Substitutions in a nanobody against a probable molybdenum cofactor guanylyltransferase

The target was a probable molybdenum cofactor guanylyltransferase from Chloroflexota, possibly one domain of the protein. Its site consisted mainly of helices and adjoining loops, with nonpolar side chains beside a few polar ones.

Target sequence: MLSVAVQAGGQSTRMGENKALKPFLGNPLIQRVVTRLAPIADEILVTTNQPADFAFLGLPLFPDLKPGRGPLGGLYTALVSAQNPVVAVVACDMPFVNAELLEAAASLLVTEEADVVIAKTPEGFEPLHAVYRREACIQAIEAAIAQDQWRMVSWFPAVNVRVLTLDEVDRYDPARLAFWNVNTPEDFTEAEQRARLSE

Starting nanobody: QVQLQESGGGLEQPGGSLRLSCATSGVIISNYSTGWYRQAPGKQRELVATFSISGITGYADFVEGRFTISRDNAKNTVYLQMNGLRPEDTAVYYCHALRFNRREKRLDEYWGQGTQVTVSS

A model of the two together, with the target as the first chain:
């Protein structure tokens, strides 16, 4: 049983408005992310501090339980709010989010008894395209928060982290498009052109 | 089987009003989040207004309080009341319905054929 939590952030990026609602191939960007992940999800939920803006998705919406604390607060909220023991957590600004990679990560989490399955690229960990064992991760994050540690991966030493190799990532995503965050109008244009060529 | 049929578009003067209707069949519209999108020539389709399953409304910033979305469950119909029309509102307006189908693990999405709204410059 896999929950998928889409993080619509704690606040708008203000590309004049919330980028999660900007059109991507004619639909709000967050709707594209949800559409791509629906086939692997037994549950989909959205974390957001602007629930009225995302009500159109018809999905459960959860405001940050730890507001003003950056991405770890959002991750915590996603894990607490999910109903299933395994949770995939993704950012809403990843138009190429990879369902097969996340499904493979969820399988590894169970078969290898890991608490986190996550890619590490030369740019770092990808915690907003990763799979988490709900209870163990909540406990570790709460312990880190109690020590005033709010960096996104500060709690990893307290749990069993299974890092995907680049070869394992490349099997599902050879161009590593999954980790591409779109932020600017130029990013949107480039990502849309890429999607039109490959989809 | 599912059909969304828009009506109520047309030509209007700046400052004028139009009321768009979307008659739906093949679904119970109260089980869907519904909305209106628009597409002007040379632009991407963009969200105008939403009416969630639970009745929460949302509006794009450019609406600036001029439009109102509503739903009549008994008539299985969604409306967009458009007041204070401007030339930049000229576009094809599409009715939209969306629901996460937990059983089939997909988003069920339906579009109307669109109705033209033209506001003279």
């Amino acid at each position: 049983m896999l929950s998928v939590a889409v993080q619509a952030g704690g606040q708008s990026t203000r590309m004049g408005e919330n980028k999660a609602l900007k059109p991507f191939l004619g639909n709000p960007l967050i709707q594209r992310v949800v559409t791509r992940l629906a086939p692997i999800a037994d549950e989909i939920l959205v974390t957001t501090n602007q629930p009225a803006d995302f009500a159109f998705l018809g999905l459960p919406l959860f405001p940050d339980l730890k507001p003003g604390r950056g991405p770890l607060g959002g991750l915590y909220t996603a894990l607490v709010s999910a109903q299933n023991p395994v949770v995939a957590v993704v950012a809403c600004d990843m138009p190429f989010v990879n369902a097969e990679l996340l499904e493979a990560a969820a399988s590894l989490l169970v078969t290898e008894e890991a608490d986190v399955v996550i890619a590490k690229t030369p740019e770092g960990f990808e915690p907003l395209h990763a799979v988490y064992r709900r209870e163990a991760c909540i406990q570790a994050i709460e312990a880190a928060i109690a020590q005033d540690q709010w960096r996104m991966v500060s709690w990893f030493p307290a749990v069993n982290v299974r890092v995907l190799t680049l070869d394992e990532v490349d099997r599902y995503d050879p161009a590593r498009l999954a980790f591409w965050n779109v932020n600017t109008p130029e990013d949107f244009t480039e990502a849309e052109q890429r999607a039109r060529l490959s989809e | 089987q599912v059909q969304l049929q828009e009506s109520g578009g047309g030509l209007e003067q700046p400052g004028g009003s139009l009321r768009l209707s979307c008659a739906t069949s093949g679904v119970i519209i109260s089980n869907y989040s519904t909305g209106w999108y628009r597409q002007a020539p040379g632009k991407q389709r963009e969200l105008v207004a939403t009416f969630s399953i639970s009745g929460i409304t949302g509006y794009a910033d450019f609406v600036e309080g001029r439009f109102t979305i509503s739903r009549d469950n008994a008539k299985n119909t969604v409306y967009l009341q458009m007041n204070g029309l401007r030339p930049e509102d000229t576009a094809v307006y599409y009715c939209h319905a969306l629901r996460f189908n937990r059983r089939e693990k997909r988003l069920d999405e339906y579009w109307g054929q669109g109705t033209q709204v033209t506001v003279s410059s």

All structures and outcomes here were computed, and none was measured. Numbering runs sequentially along each chain, without an antibody scheme. Each candidate was made from the best design so far, called the parent.

1. The first candidate carried p.Ser33Arg + p.Thr50Ile. Binder Ser33 (CDR1) and Thr50 (CDR2) both lay against target Phe56, and the serine hydrogen-bonded to its backbone. The pair was predicted to be highly unfavorable for binding and was dropped. No reliable pose emerged. Two larger side chains may have crowded Phe56, though neither could be blamed individually.

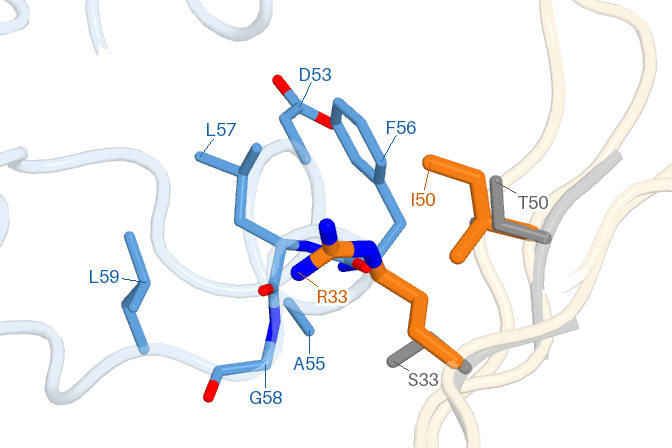
p.Ser33Arg + p.Thr50Ile laid onto the parent's pose near target Ala55, Phe56 and Leu57, with old side chains gray, new ones orange and target residues blue. Dashes in these pictures mark polar contacts in a single prediction; the text follows the consensus of the predictions, so the two can differ.

2. In p.Thr50Pro, the threonine beside target Phe56 was replaced alone. Of the two designs, the better predicted binder was the variant, which became the parent. Pro50 kept the Phe56 contact, and binder Lys105 gained one with target Ala41. A compact, nonpolar ring probably suited the aromatic neighbor better than a hydroxyl group did.

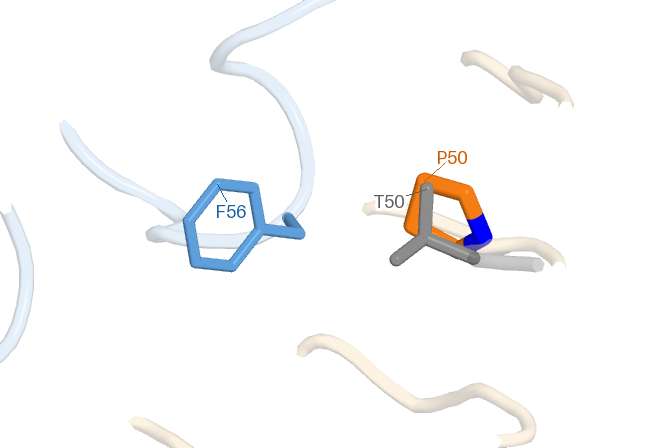
p.Thr50Pro beside target Phe56.

3. Next came p.Asn31Asp + p.Ile56Leu. Binder Asn31 (CDR1) had no steady target contact, while Ile56 (CDR2) rested on target Ala55. Relative to the parent, the pair made the predicted interaction stronger, and both were kept. Asp31 made no lasting contact either, but Leu56 covered target Pro51, Ala52 and Ala55, and binder Pro50 also reached Ala55. Leucine's branching may have fitted this shallow helical surface better, although its effect was never isolated.

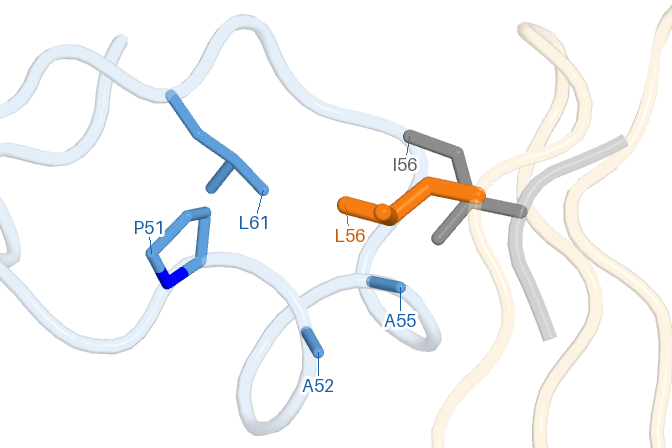
p.Ile56Leu with target Pro51, Ala52, Ala55 and Leu61.

4. The substitution p.Glu109Asp shortened a CDR3 side chain that hydrogen-bonded to target Gln31. When it was introduced, predicted binding was greatly weakened, so the parent stayed. Asp109 kept the bond, while binder Tyr37 gained contact with target Pro28 and binder Pro50 lost target Ala55. Reaching Gln31 with a shorter arm may have shifted the nanobody.

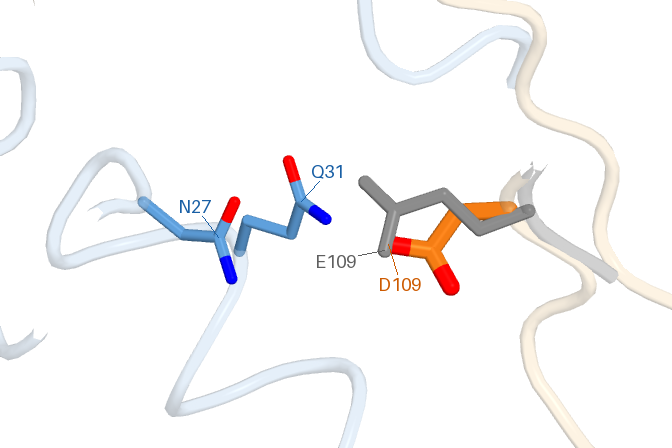
p.Glu109Asp near target Asn27 and Gln31.

5. With p.Glu109Leu, the same partner of target Gln31 became nonpolar. The modelled interface became much weaker, and Glu109 was retained. Leucine only grazed Gln31 and could not hydrogen-bond through its side chain. Together with the aspartate result, this suggested that both reach and polarity mattered.

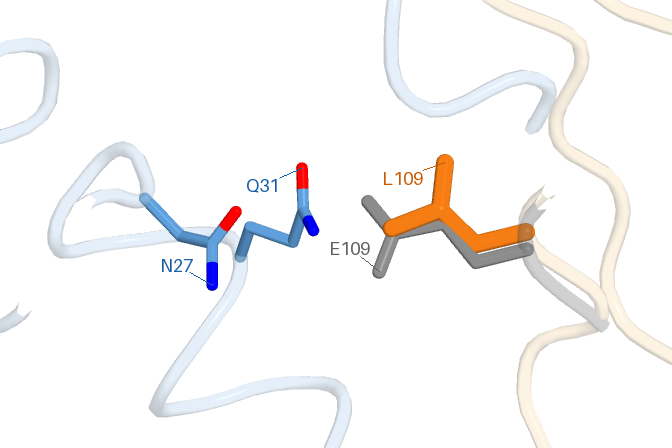
p.Glu109Leu near target Asn27 and Gln31.

6. In p.Thr57Ile, the CDR2 residue replaced had only brushed target Ala52. The variant's computed affinity improved over the parent's, and it was carried forward. Ile57 made equally marginal contact with Ala52, so the contacts did not explain the gain.

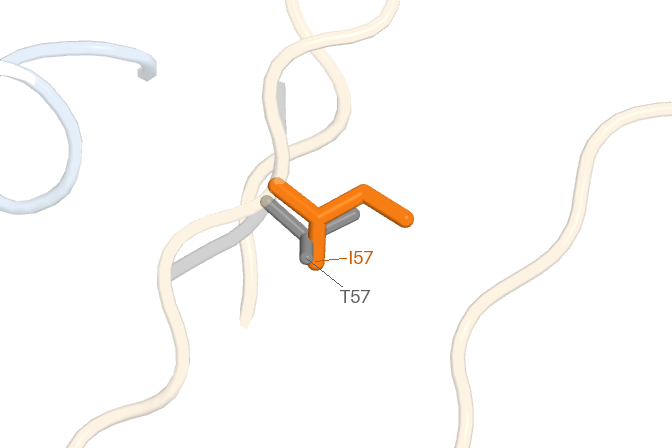
p.Thr57Ile, with no target residue close enough to be drawn.

7. The candidate p.Ser33Trp replaced the binder serine that touched target Phe56 and by now hydrogen-bonded to the backbones of Ala55 and Phe56. It was strongly unfavorable for predicted binding and was discarded. The model found no dependable pose. An indole probably could neither fit the space nor reproduce the hydroxyl's bonds.

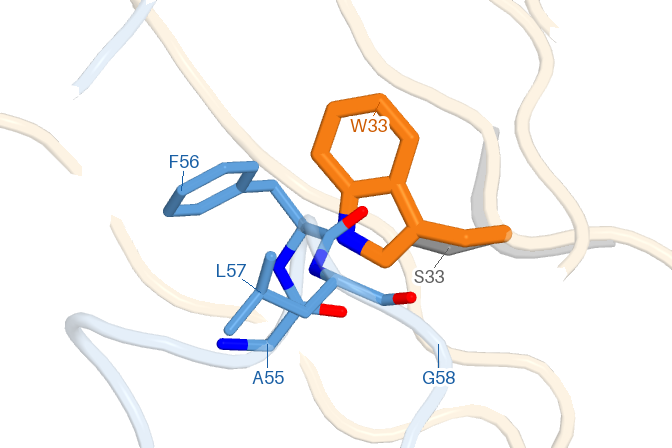
p.Ser33Trp laid onto the parent's pose near target Ala55, Phe56, Leu57 and Gly58.

8. In p.Ile57Met + p.Lys105Asp, binder Ile57 had skimmed target Ala52, while Lys105 (CDR3) had lain against target Pro39 and Ala41 and formed a salt bridge with Asp42. The parent was by far the better predicted binder and was kept. The variant adopted a different pose, with Met57 against target Glu17 and making backbone hydrogen bonds to Gly16 and Asn18, and Asp105 without a steady partner. Repulsion from target Asp42 plausibly disfavored the original pose, but neither substitution was tested alone.

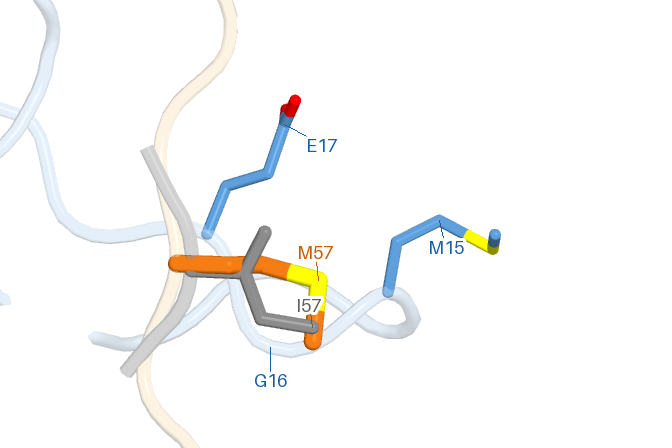
p.Ile57Met near target Met15, Gly16 and Glu17, with the parent laid onto the variant's pose.

9. The pair p.Ser33Asn + p.Arg102Asn replaced the binder serine bonded to target Ala55 and Phe56, and a CDR3 arginine that touched target Asp42 and hydrogen-bonded to its backbone. It made the predicted interaction far weaker and was not kept. No trustworthy pose was obtained. Asparagine may have been too bulky at position 33, too short and uncharged at 102, or both.

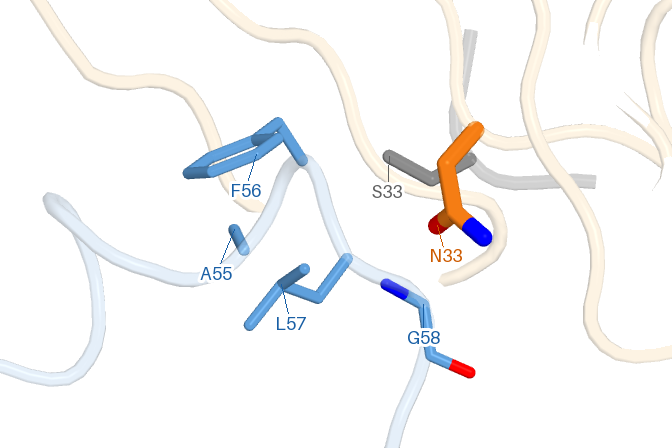
p.Ser33Asn near target Ala55, Phe56, Leu57 and Gly58.

10. The substitution p.Asp108Glu lengthened a CDR3 residue with no steady target contact. Predicted binding was left essentially unchanged, and the parent stood. Glu108 also found no partner, and binder Phe100 lost contact with target Leu59. Keeping the same charge at a position outside the contacts probably mattered little.

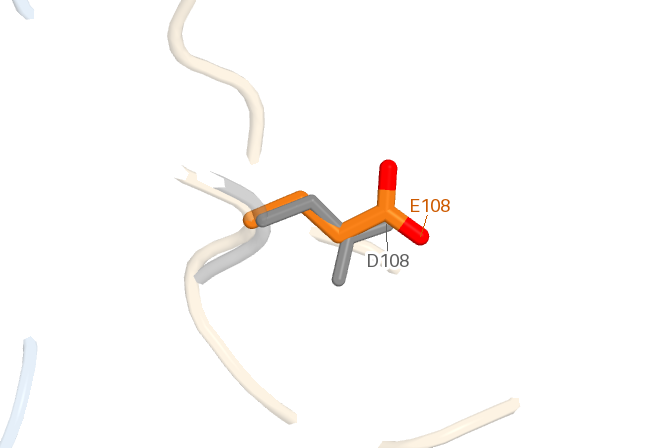
p.Asp108Glu, with no target residue near enough to be drawn.

11. In p.Ser33Val + p.Leu107Pro, binder Ser33 had bonded to target Ala55 and Phe56, and Leu107 (CDR3) had rested on target Val34 and Thr35. Under these substitutions the modelled interface became far weaker, and both were dropped. The pose could not be placed with confidence. Valine lacked the hydroxyl, and proline could have bent CDR3 away from the helix; either might have sufficed.

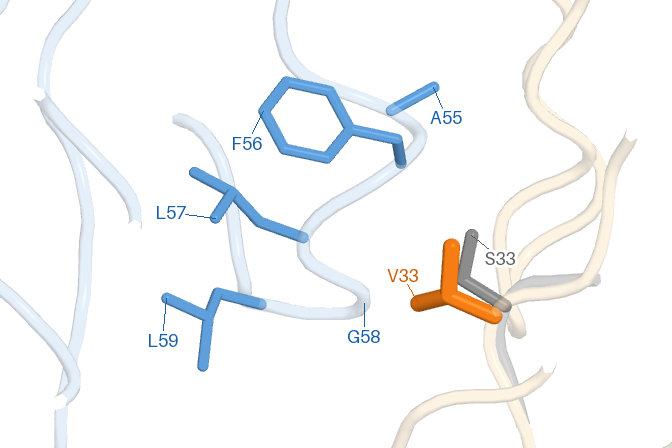
p.Ser33Val laid onto the parent's pose near target Ala55, Phe56 and Leu57.

12. With p.Gly58Ile, a side chain was added to a CDR2 glycine that had scarcely reached target Ala52. Computed affinity declined sharply relative to the parent, which remained. Ile58 did settle against Ala52, but binder Ser33 lost its bond to target Ala55, Pro50 lost Ala55, and Leu56 lost target Pro51. The added bulk seemed to lever its neighbors off the helix.

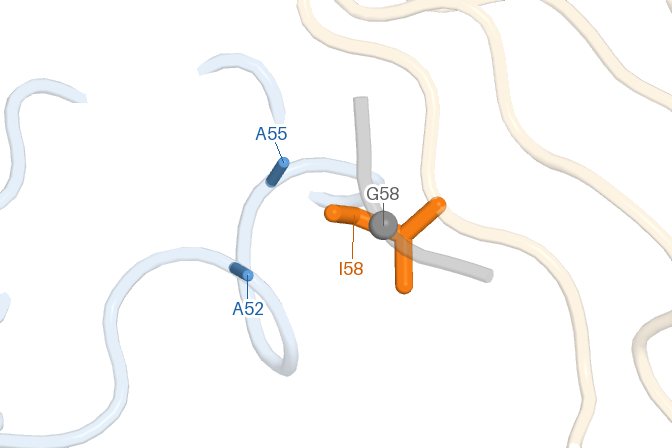
p.Gly58Ile beside target Ala52 and Ala55.

13. The candidate p.Leu56Tyr + p.Ile57Asn changed adjacent binder residues, the leucine covering target Pro51, Ala52 and Ala55 and the isoleucine at the edge of Ala52. It was predicted to be very unfavorable for binding and was set aside. Tyr56 touched the same three residues, while Asn57 had no steady contact. The contacts offered little explanation for so large a decline.

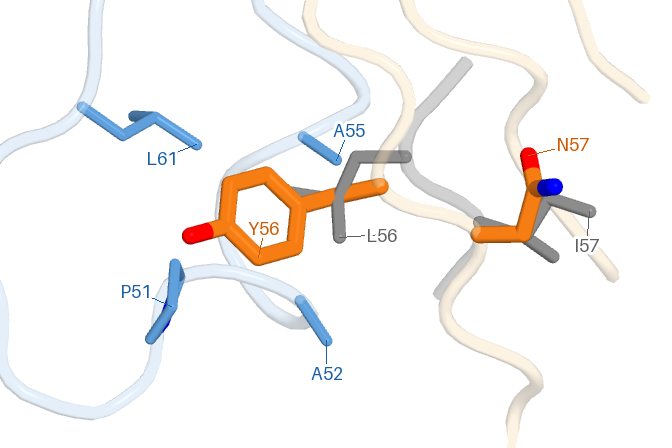
p.Leu56Tyr + p.Ile57Asn near target Pro51, Ala52, Ala55 and Leu61.

14. Then p.Leu56Tyr was tried alone, again replacing the leucine over target Pro51, Ala52 and Ala55. Of the two, the parent was much the better predicted binder, so Leu56 stayed. Tyr56 kept those contacts and added a hydrogen bond to the Ala52 backbone, while binder Lys105 lost target Ala41. Tyrosine alone thus sufficed for a large decline, perhaps because its rigid ring fitted the patch poorly despite the extra bond.

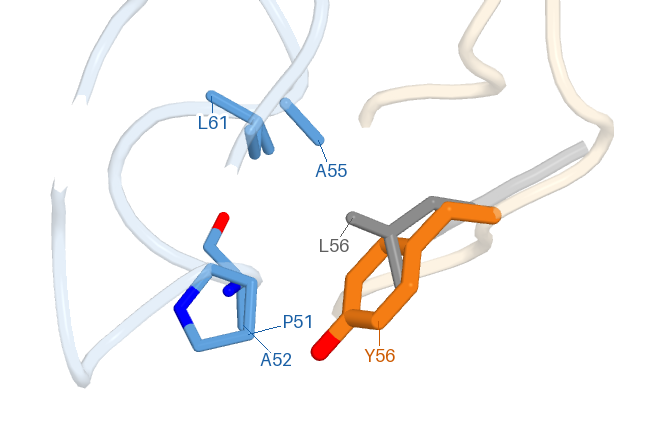
p.Leu56Tyr near target Pro51, Ala52, Ala55 and Leu61.

15. In p.Phe100Trp, the CDR3 ring nestled among target Ala38, Ala41, Glu43, Ile44 and Leu59 was enlarged. This made the predicted interaction much weaker, and Phe100 was retained. Trp100 kept these contacts except Glu43, and binder Lys105 lost target Ala41. The mostly nonpolar recess was probably too tight for an indole.

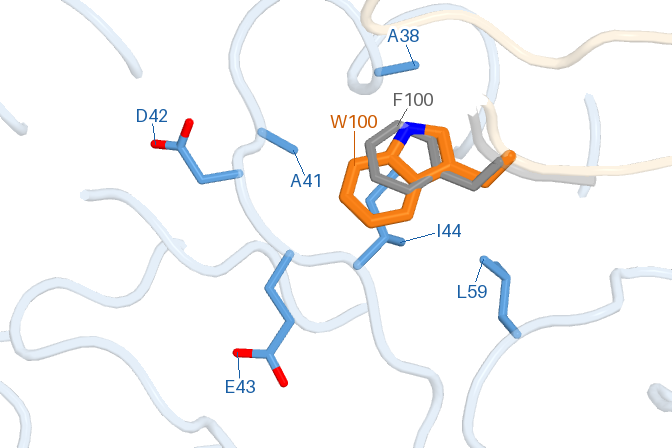
p.Phe100Trp among target Ala38, Ala41, Asp42, Glu43, Ile44 and Leu59.

16. The pair p.Leu98Phe + p.Glu109Gln altered two CDR3 residues, the leucine against target Phe56 and Leu57 and the glutamate bonded to target Gln31. When it was introduced, predicted binding was severely weakened, and the parent was kept. No convincing pose was found. Crowding at position 98 or loss of charge at 109 could have been responsible.

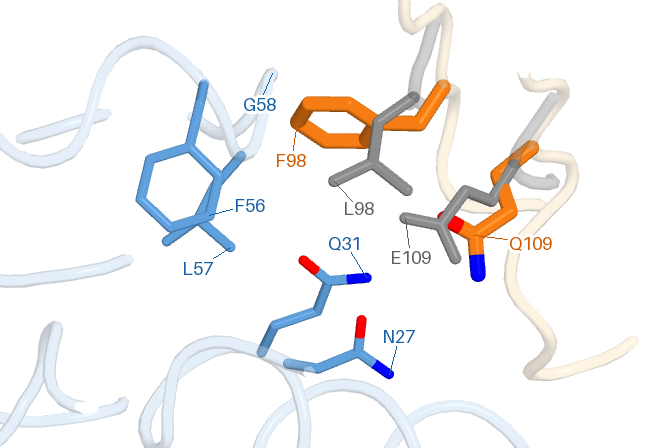
p.Leu98Phe + p.Glu109Gln laid onto the parent's pose near target Gln31, Phe56 and Leu57.

17. In p.Ile53Pro + p.Asp108Glu, binder Ile53 (CDR2) had touched target Gly58, and Asp108 had lacked a steady partner. The modelled interface became stronger, and both substitutions were kept. Pro53 still touched Gly58, Glu108 remained free, and binder Phe100 lost target Leu59. Because p.Asp108Glu alone had been neutral in this parent, proline was the likelier cause. The contacts did not show why, but it may have stiffened CDR2 in a suitable shape.

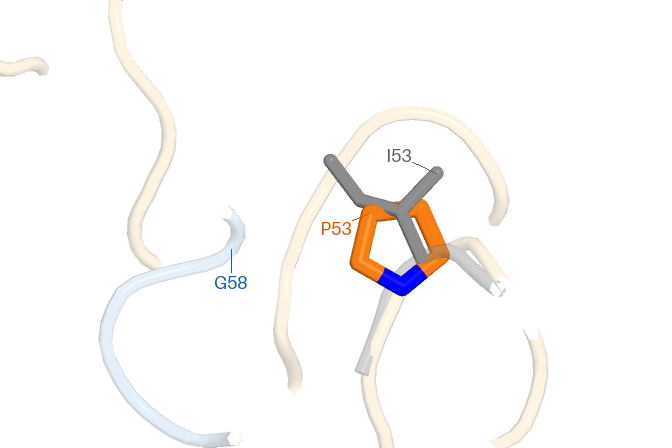
p.Ile53Pro beside target Gly58.

Candidate 17 was the best design overall, with a confidently modelled interface and far better predicted binding than the starting nanobody. It carried p.Asn31Asp + p.Thr50Pro + p.Ile53Pro + p.Ile56Leu + p.Thr57Ile + p.Asp108Glu.

Final nanobody: QVQLQESGGGLEQPGGSLRLSCATSGVIISDYSTGWYRQAPGKQRELVAPFSPSGLIGYADFVEGRFTISRDNAKNTVYLQMNGLRPEDTAVYYCHALRFNRREKRLEEYWGQGTQVTVSS

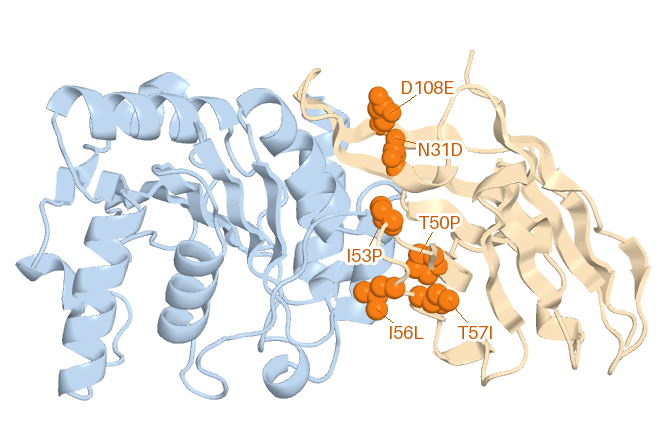
The whole final complex, with the target pale blue, the binder pale orange and side chains that differ from the start as orange spheres.

Along target Pro51 to Gly58, the predictions favored compact binder side chains: proline at 50 and probably 53, leucine at 56, and no side chain at 58. Ser33 supplied a small hydrogen-bond donor to the target backbone, and every candidate replacing it lost a reliable pose, though only tryptophan was tested alone. Isoleucine was preferred to threonine at 57 for unclear reasons.

In CDR3, the predictions favored phenylalanine at 100 for the recess by target Ala38 and Ile44, and full-length glutamate at 109 for target Gln31. They also supported keeping Leu98 and Leu107 on nonpolar helical surfaces and the positive Arg102 and Lys105 beside target Asp42, although these four were changed only in pairs. The changes to avoid were extra bulk at binder positions 33, 56, 58 and 100, a shorter or nonpolar residue at 109, and probably a negative charge facing Asp42.